The target is a DUF551 domain-containing protein from Achromobacter: MADGRIQPAPVQRDGEGYWTHPAFPSFDEGQSDAASAWYKSQRLETCIAYLESEDGGHPACVSYWGNEDAGIDISAWQPPKPKGWGWFILSIHDTEDWGPVCVWVRHASAQQSQRKEA

The starting binder is a nanobody: QVQLQESGGGLVQAGGSLRLSCTTSGRTRPPPELSWFRQAPGEEREFVGAITLPIGIIDYADSVKGRFTISRDNAKNTFYLQMNSLKTEDTAVYYCAAIWKDRERGGELVDYWGQGTQVTVSS

A model of the two together, with the target as the first chain:
Amino acid sequence: MADGRIQPAPVQRDGEGYWTHPAFPSFDEGQSDAASAWYKSQRLETCIAYLESEDGGHPACVSYWGNEDAGIDISAWQPPKPKGWGWFILSIHDTEDWGPVCVWVRHASAQQSQRKEA
Amino acid sequence: QVQLQESGGGLVQAGGSLRLSCTTSGRTRPPPELSWFRQAPGEEREFVGAITLPIGIIDYADSVKGRFTISRDNAKNTFYLQMNSLKTEDTAVYYCAAIWKDRERGGELVDYWGQGTQVTVSS
């Protein structure tokens, strides 16, 4: 019986290594209130992994920053899974200021969200 | 190196307003994540709110929602906490914290903390 909350789905990265969960709603950049409400309605904790955190020699880093075009192939990147149970990927996507990121989520427990340690 | 500096704290009457600033330096790009915390004497540090730029959300603790607003300046190096309708229970030292890549630690993302600014709300 579905409770209406987003569930883990098979991650099917495209040819350049990007992916967005099919149940994630599309939000325009100006819709931060709607995005925040959606995350809260799903009772999600978030943890963001940054490709920039990998060693500079990592193949995905070389591929991404070694080209003039943003969003080039990051398929070699295996975003680190956060510690603990229940994490699943919501998206692997590009950002203008921070490069590619992986958004990990899980359904919130009794524990409050905390700032992630790098 | 990377530094965070809070300012704008002070004494204010209940029902009043105050705006805190967190100025970031040591990097040319804004931090991807910036949080505000507070700590009253004898209490644990309490989350106030956060802006998470890569996913475009701003989140607040229930105790401040509707009264506090996080924003940033056009240059993206200063973040604000606008505090309205202040209550005596908002009295605390307020801290900002941010995450950046630290090259000296092999490129790990590291939490940087400001020194804090005192907010005192009198009845």

Residues are numbered sequentially along each chain, not by an antibody scheme. The nanobody's CDR1 loop meets target Tyr50 and Trp98, while CDR2 stretches from those rings across strand residues Thr46, Ile48 and Val103 to helical Ser36 and Tyr39. CDR3 touches target Glu52.

All structures and binding changes here are computed predictions, not measurements. Each candidate is compared with the parent sequence, meaning the best design up to that point.

## Candidate 1: G56L

Binder Gly56, in CDR2, only grazes target Ser32. The G56L variant is predicted to engage the target more strongly than the parent sequence, and the mutation is kept. Leu56 rests against target Glu29 and Ser32, and its backbone hydrogen-bonds to Ser36. The added surface probably outweighs a lost salt bridge between binder Lys76 and target Asp97.

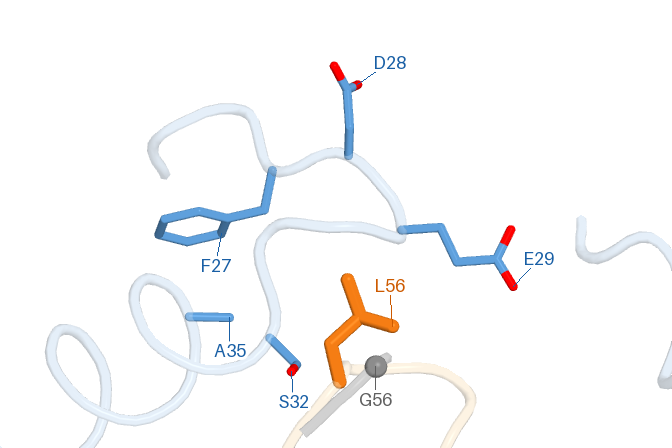
G56L, with the old residue gray, the new one orange, and target residues including Glu29 and Ser32 blue. These views use one predicted model apiece and draw its polar contacts as dashes; the text goes by what most predictions agree on, which may be fewer bonds.

## Candidate 2: P30I

In CDR1, Pro30 makes a backbone hydrogen bond to target Trp98. Predicted affinity after P30I is about the same, so the parent sequence stands. Ile30 keeps that bond, presumably because it does not depend on the proline ring.

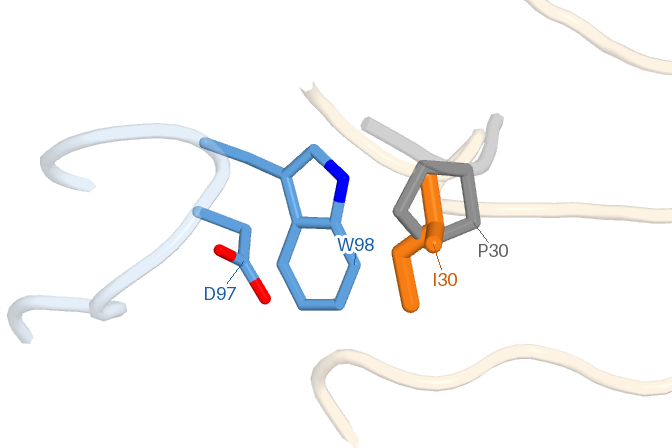
P30I beside target Asp97 and Trp98.

## Candidate 3: T52S

Thr52 of CDR2 lightly touches target Ile48. With T52S in place, the modelled binder underperforms the parent sequence. Serine makes the same faint contact, so the contacts do not explain the decline. Threonine's methyl group may help shape the loop.

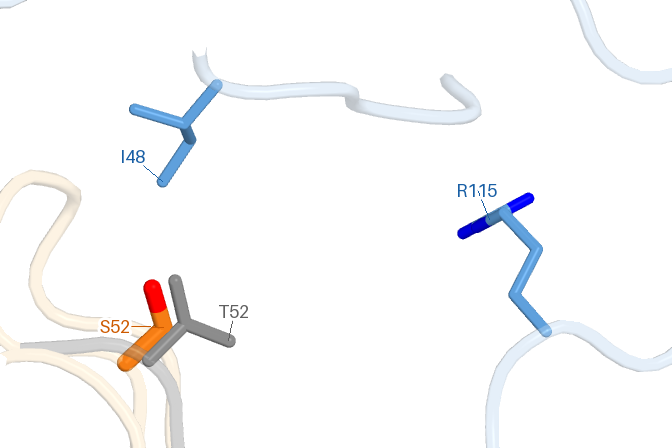
T52S with target Ile48 and Arg115.

## Candidate 4: E33Y

Binder Glu33, in CDR1, hydrogen-bonds to target Tyr50. The model suggests that E33Y hinders recognition of the target. The new tyrosine finds no lasting partner, so the mutation seems to give up a polar contact for nothing.

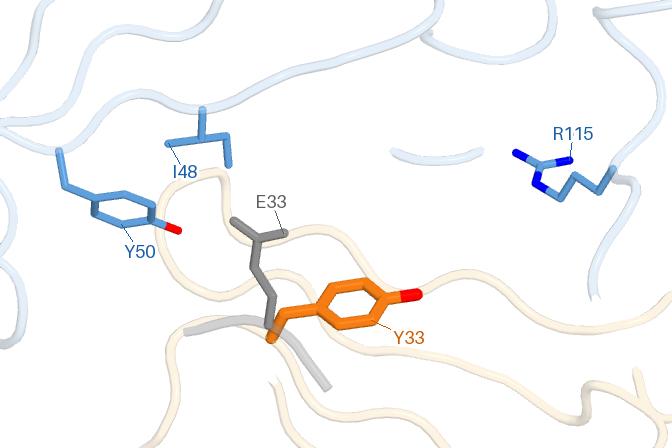
E33Y with target Ile48, Tyr50 and Arg115.

## Candidate 5: P32A

Pro32 of CDR1 lies against target Tyr50 and Trp98. The P32A variant is predicted to bind less strongly than the parent sequence. Alanine only brushes Tyr50 and loses Trp98, and binder Glu33 loses its hydrogen bond to Tyr50. A single methyl group is probably too small to cover both rings.

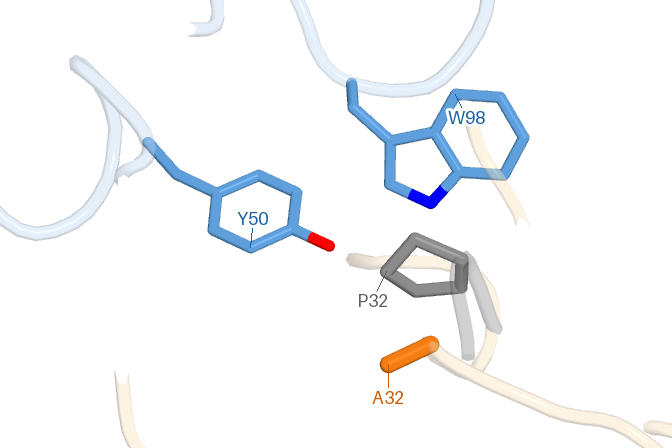
P32A beside target Tyr50 and Trp98.

## Candidate 6: E108H

Glu108 of CDR3 has no stable contact with the target. Computed affinity after E108H is essentially unchanged, and glutamate stays. Histidine skims target Glu52 and Ser53. Changes elsewhere may cancel out: for example, binder Lys101 gains a salt bridge to target Glu52, while binder Ile58 loses its backbone hydrogen bond to target Ser36.

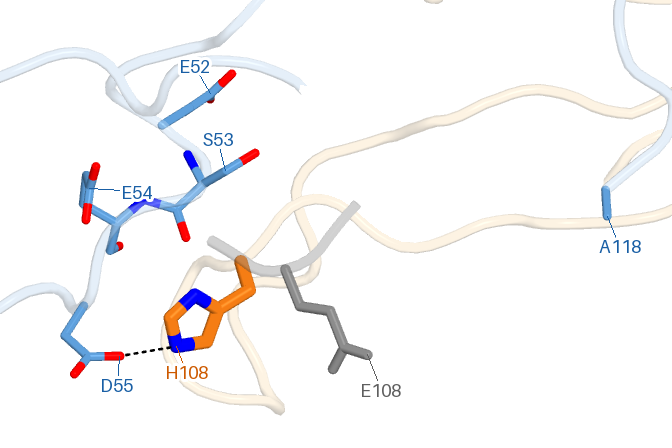
E108H near target Glu52, Ser53 and Glu54.

## Candidate 7: R27Y

Binder Arg27, early in CDR1, also lacks a regular partner on the target. With R27Y in place, the binder is expected to match the parent sequence, which is retained. Tyrosine finds no partner either, suggesting that this position lies outside the working interface.

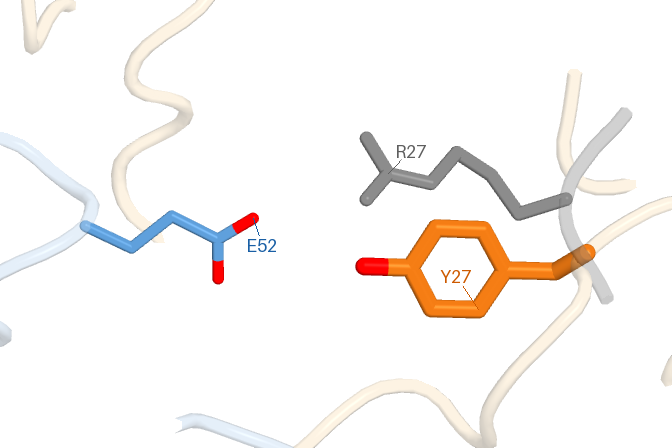
R27Y with target Glu52.

## Candidate 8: P54M

Pro54 of CDR2 nestles among target Ile48, Tyr50 and Trp98. The model suggests that P54M severely hinders recognition. No reliable bound arrangement emerges, so there are no new contacts to interpret. Methionine may simply be too long for this space.

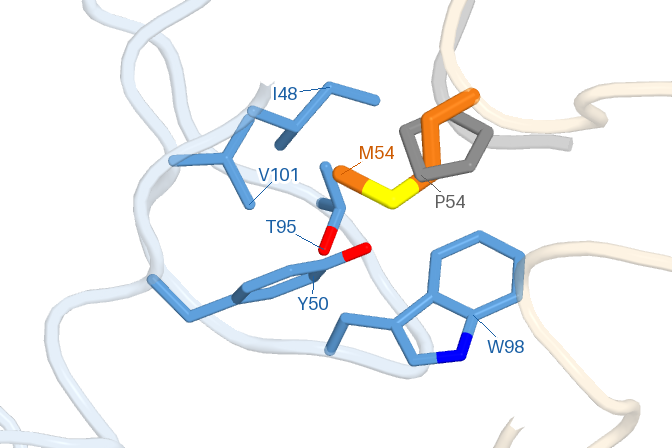
P54M with target Ile48, Tyr50 and Trp98.

## Candidate 9: P54V

The same binder proline, against target Ile48, Tyr50 and Trp98, now becomes valine. The P54V variant is predicted to engage the target about as strongly as the parent sequence, so proline stays. Valine keeps all three contacts and adds target Val101. Read alongside methionine, this suggests that the site needs a compact side chain more than it needs proline itself.

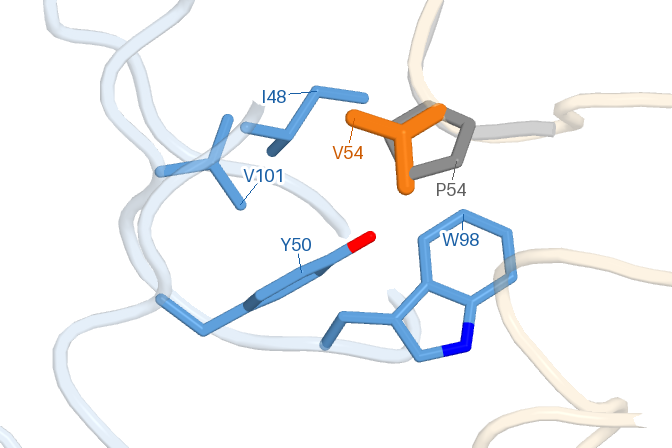
P54V among target Ile48, Tyr50, Trp98 and Val101.

## Candidate 10: R103E

Arg103 of CDR3 leans on target Glu52 and Trp65. Predicted affinity after R103E is roughly unchanged, and the mutation is not kept. The new glutamate sits near target Glu52, where like charges should repel. The contacts do not explain this tolerance, though water might screen the charges.

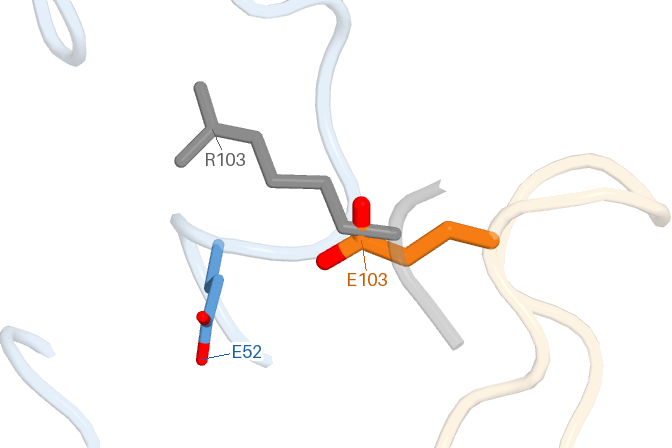
R103E near target Glu52, with the old binder overlaid on the new pose.

## Candidate 11: P32Y

Tyrosine replaces binder Pro32, which contacts target Tyr50 and Trp98. With P32Y in place, the modelled binder falls short of the parent sequence. Tyr32 touches both rings and hydrogen-bonds to target Glu52, but the binder shifts and its Glu33 loses the hydrogen bond to target Tyr50. The bulky ring probably gains its contacts at the expense of the overall fit.

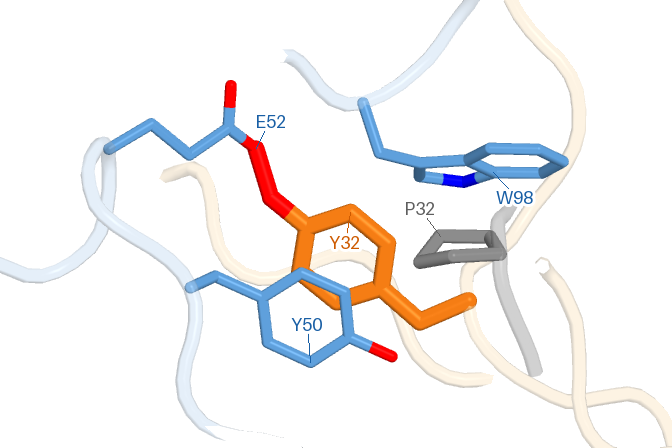
P32Y with target Tyr50, Glu52 and Trp98.

## Candidate 12: P32L

Here binder Pro32, lying on target Tyr50 and Trp98, becomes leucine. The model suggests that P32L greatly impairs recognition. The binder cannot be placed with confidence, so any explanation is tentative. Leucine branches farther out from the backbone than this spot may allow.

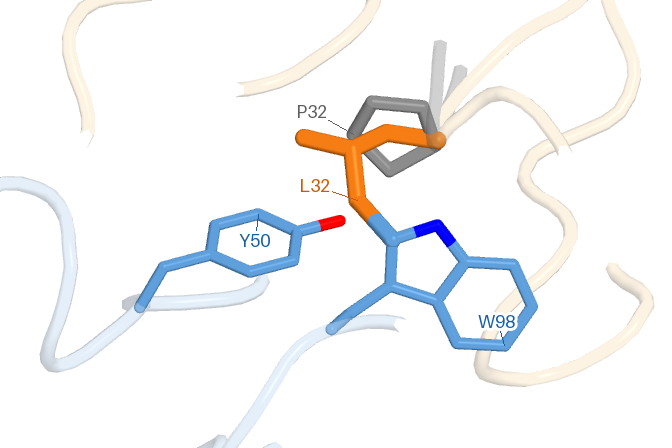
P32L with target Tyr50 and Trp98.

## Candidate 13: K101L

In the parent sequence, Lys101 of CDR3 lies along target Tyr50 and Glu52 and hydrogen-bonds to Ser53. The K101L variant is predicted to engage the target far more strongly and becomes the new parent sequence.

Leucine gives up the hydrogen bond but keeps the other two contacts and reaches target Trp98. Binder Pro30 also settles against Trp98, and binder Lys76 regains its salt bridge to target Asp97. The likely reason for the gain is that leucine covers the aromatic surface without the cost of drawing a charged group out of water.

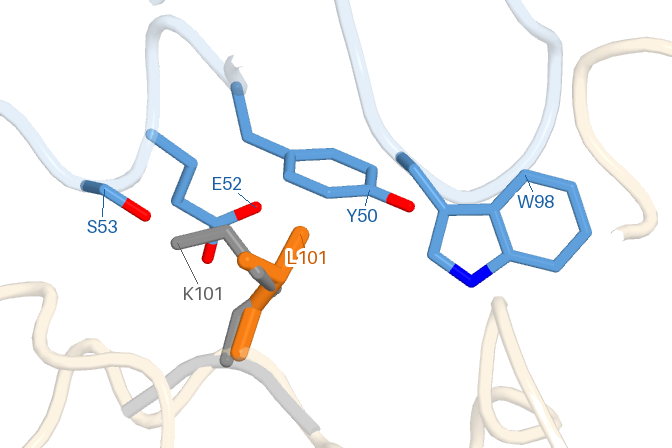
K101L with target Tyr50, Glu52, Ser53 and Trp98.

## Candidate 14: L109N

Leu109 of CDR3 rests on target Tyr50. Computed affinity after L109N is reduced. Asparagine leaves the ring and hydrogen-bonds to target Ser53. Among other rearrangements, the binder's newly gained Pro30 and Lys76 contacts disappear. Nonpolar cover on Tyr50 seems to be worth more than a polar bond nearby.

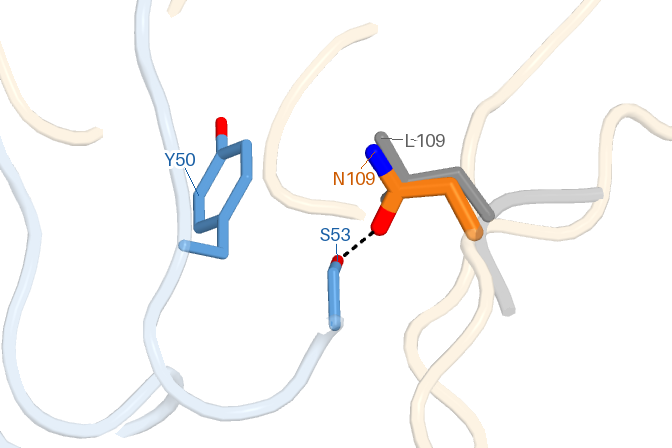
L109N beside target Tyr50 and Ser53.

## Candidate 15: I57L

Ile57 of CDR2 contacts target Tyr39. With I57L in place, the binder is predicted to outbind the parent sequence, and the mutation is carried forward. Leu57 touches target Ser36 as well as Tyr39. Leucine and isoleucine are isomers, so the benefit probably comes from a shape that better follows the helix.

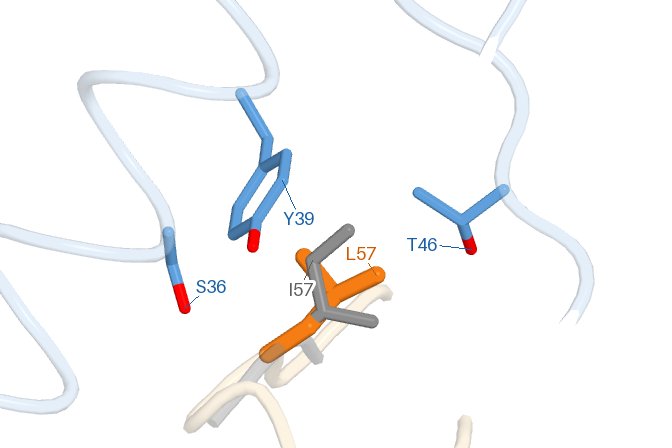
I57L with target Ser36, Tyr39 and Thr46.

## Candidate 16: L57H

The binder's new Leu57, against target Ser36 and Tyr39, is changed to histidine. The model suggests that L57H hinders recognition, so leucine stays. Histidine touches the same two residues, and the contacts alone do not account for the loss. Its flat, polar ring may suit this surface less well.

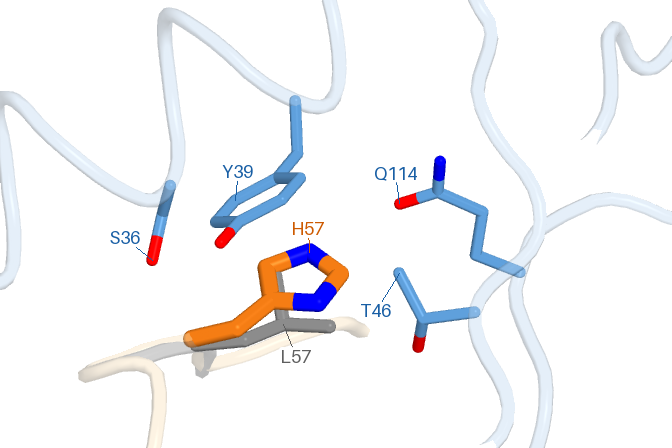
L57H with target Ser36, Tyr39 and Thr46.

## Candidate 17: P32V

Valine takes the place of binder Pro32 against target Tyr50 and Trp98. The P32V variant is predicted to bind more strongly than the parent sequence and replaces it. Val32 keeps both contacts, and binder Pro54 gains packing against Tyr50. Binder Glu33 trades its hydrogen bond to Tyr50 for a salt bridge with target Arg115.

Being close to proline in size, valine plausibly fills the space better than alanine without the bulk of leucine or tyrosine. Those three were tried before K101L and I57L, however, so the comparison is imperfect.

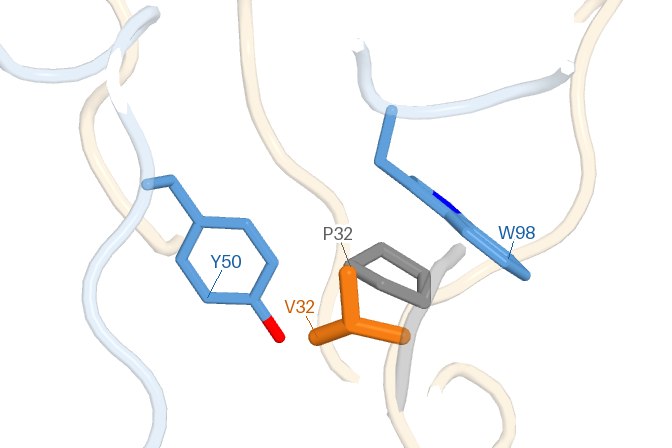
P32V beside target Tyr50 and Trp98.

## Candidate 18: P30Y

Pro30 of CDR1 now lies against target Asp97 and Trp98, with its backbone hydrogen-bonded to Trp98. Predicted affinity after P30Y is reduced. Tyrosine preserves these interactions and the binder gains others, so the contacts leave the result unexplained. The ring may be harder to accommodate than the isoleucine tolerated earlier.

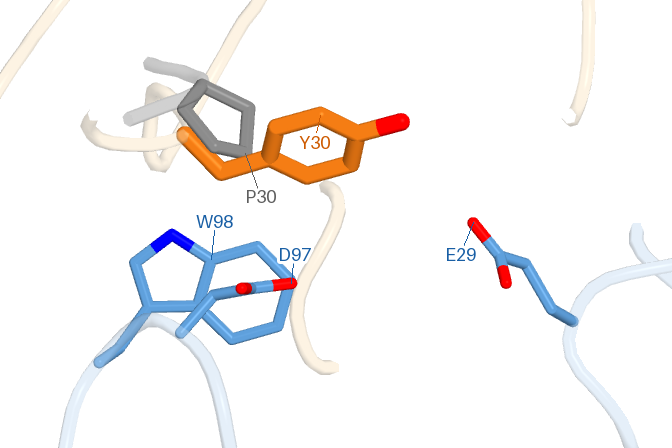
P30Y with target Glu29, Asp97 and Trp98.

## The final design and the target's preferences

The best design is candidate 17, which carries P32V/G56L/I57L/K101L. It is predicted to bind far better than the starting nanobody, and its interface is modelled with confidence.

Its sequence is: QVQLQESGGGLVQAGGSLRLSCTTSGRTRPPVELSWFRQAPGEEREFVGAITLPILLIDYADSVKGRFTISRDNAKNTFYLQMNSLKTEDTAVYYCAAIWLDRERGGELVDYWGQGTQVTVSS

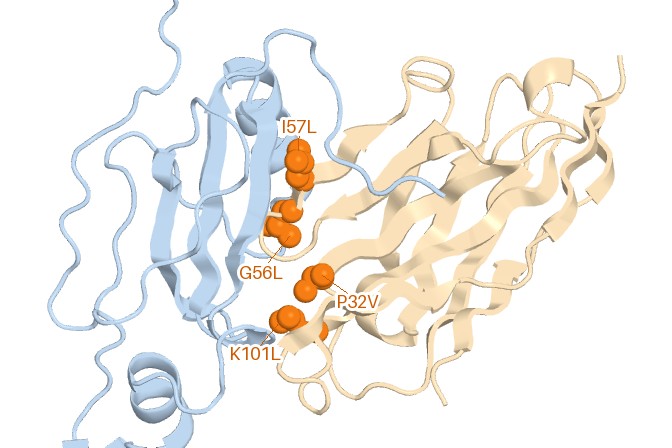
The final complex, with the target pale blue, the binder pale orange, and side chains that differ from the start as orange spheres.

The predictions favor a binder that surrounds target Tyr50 and Trp98 with nonpolar side chains of well-matched size. That means valine at binder position 32, proline or valine at 54, and leucine at 101 and 109, with Leu101 giving the largest predicted gain. Along the target's helical surface around Ser32, Ser36 and Tyr39, they favor leucine at binder positions 56 and 57, supported by backbone hydrogen bonds from Leu56 and Ile58. Binder Leu53 and Ile55 add further nonpolar contacts, although neither is varied here.

The predictions also favor keeping binder Thr52 and Glu33, the latter paired with target Arg115 in the final model. The mutations tried at binder positions 27, 103 and 108 make little difference. The changes to avoid are a long side chain at 54, a very small or bulky one at 32, tyrosine at 30 or 33, and polar replacements for the leucines at 57 and 109. On this target, a close nonpolar fit appears to count for more than extra bulk or an added hydrogen bond.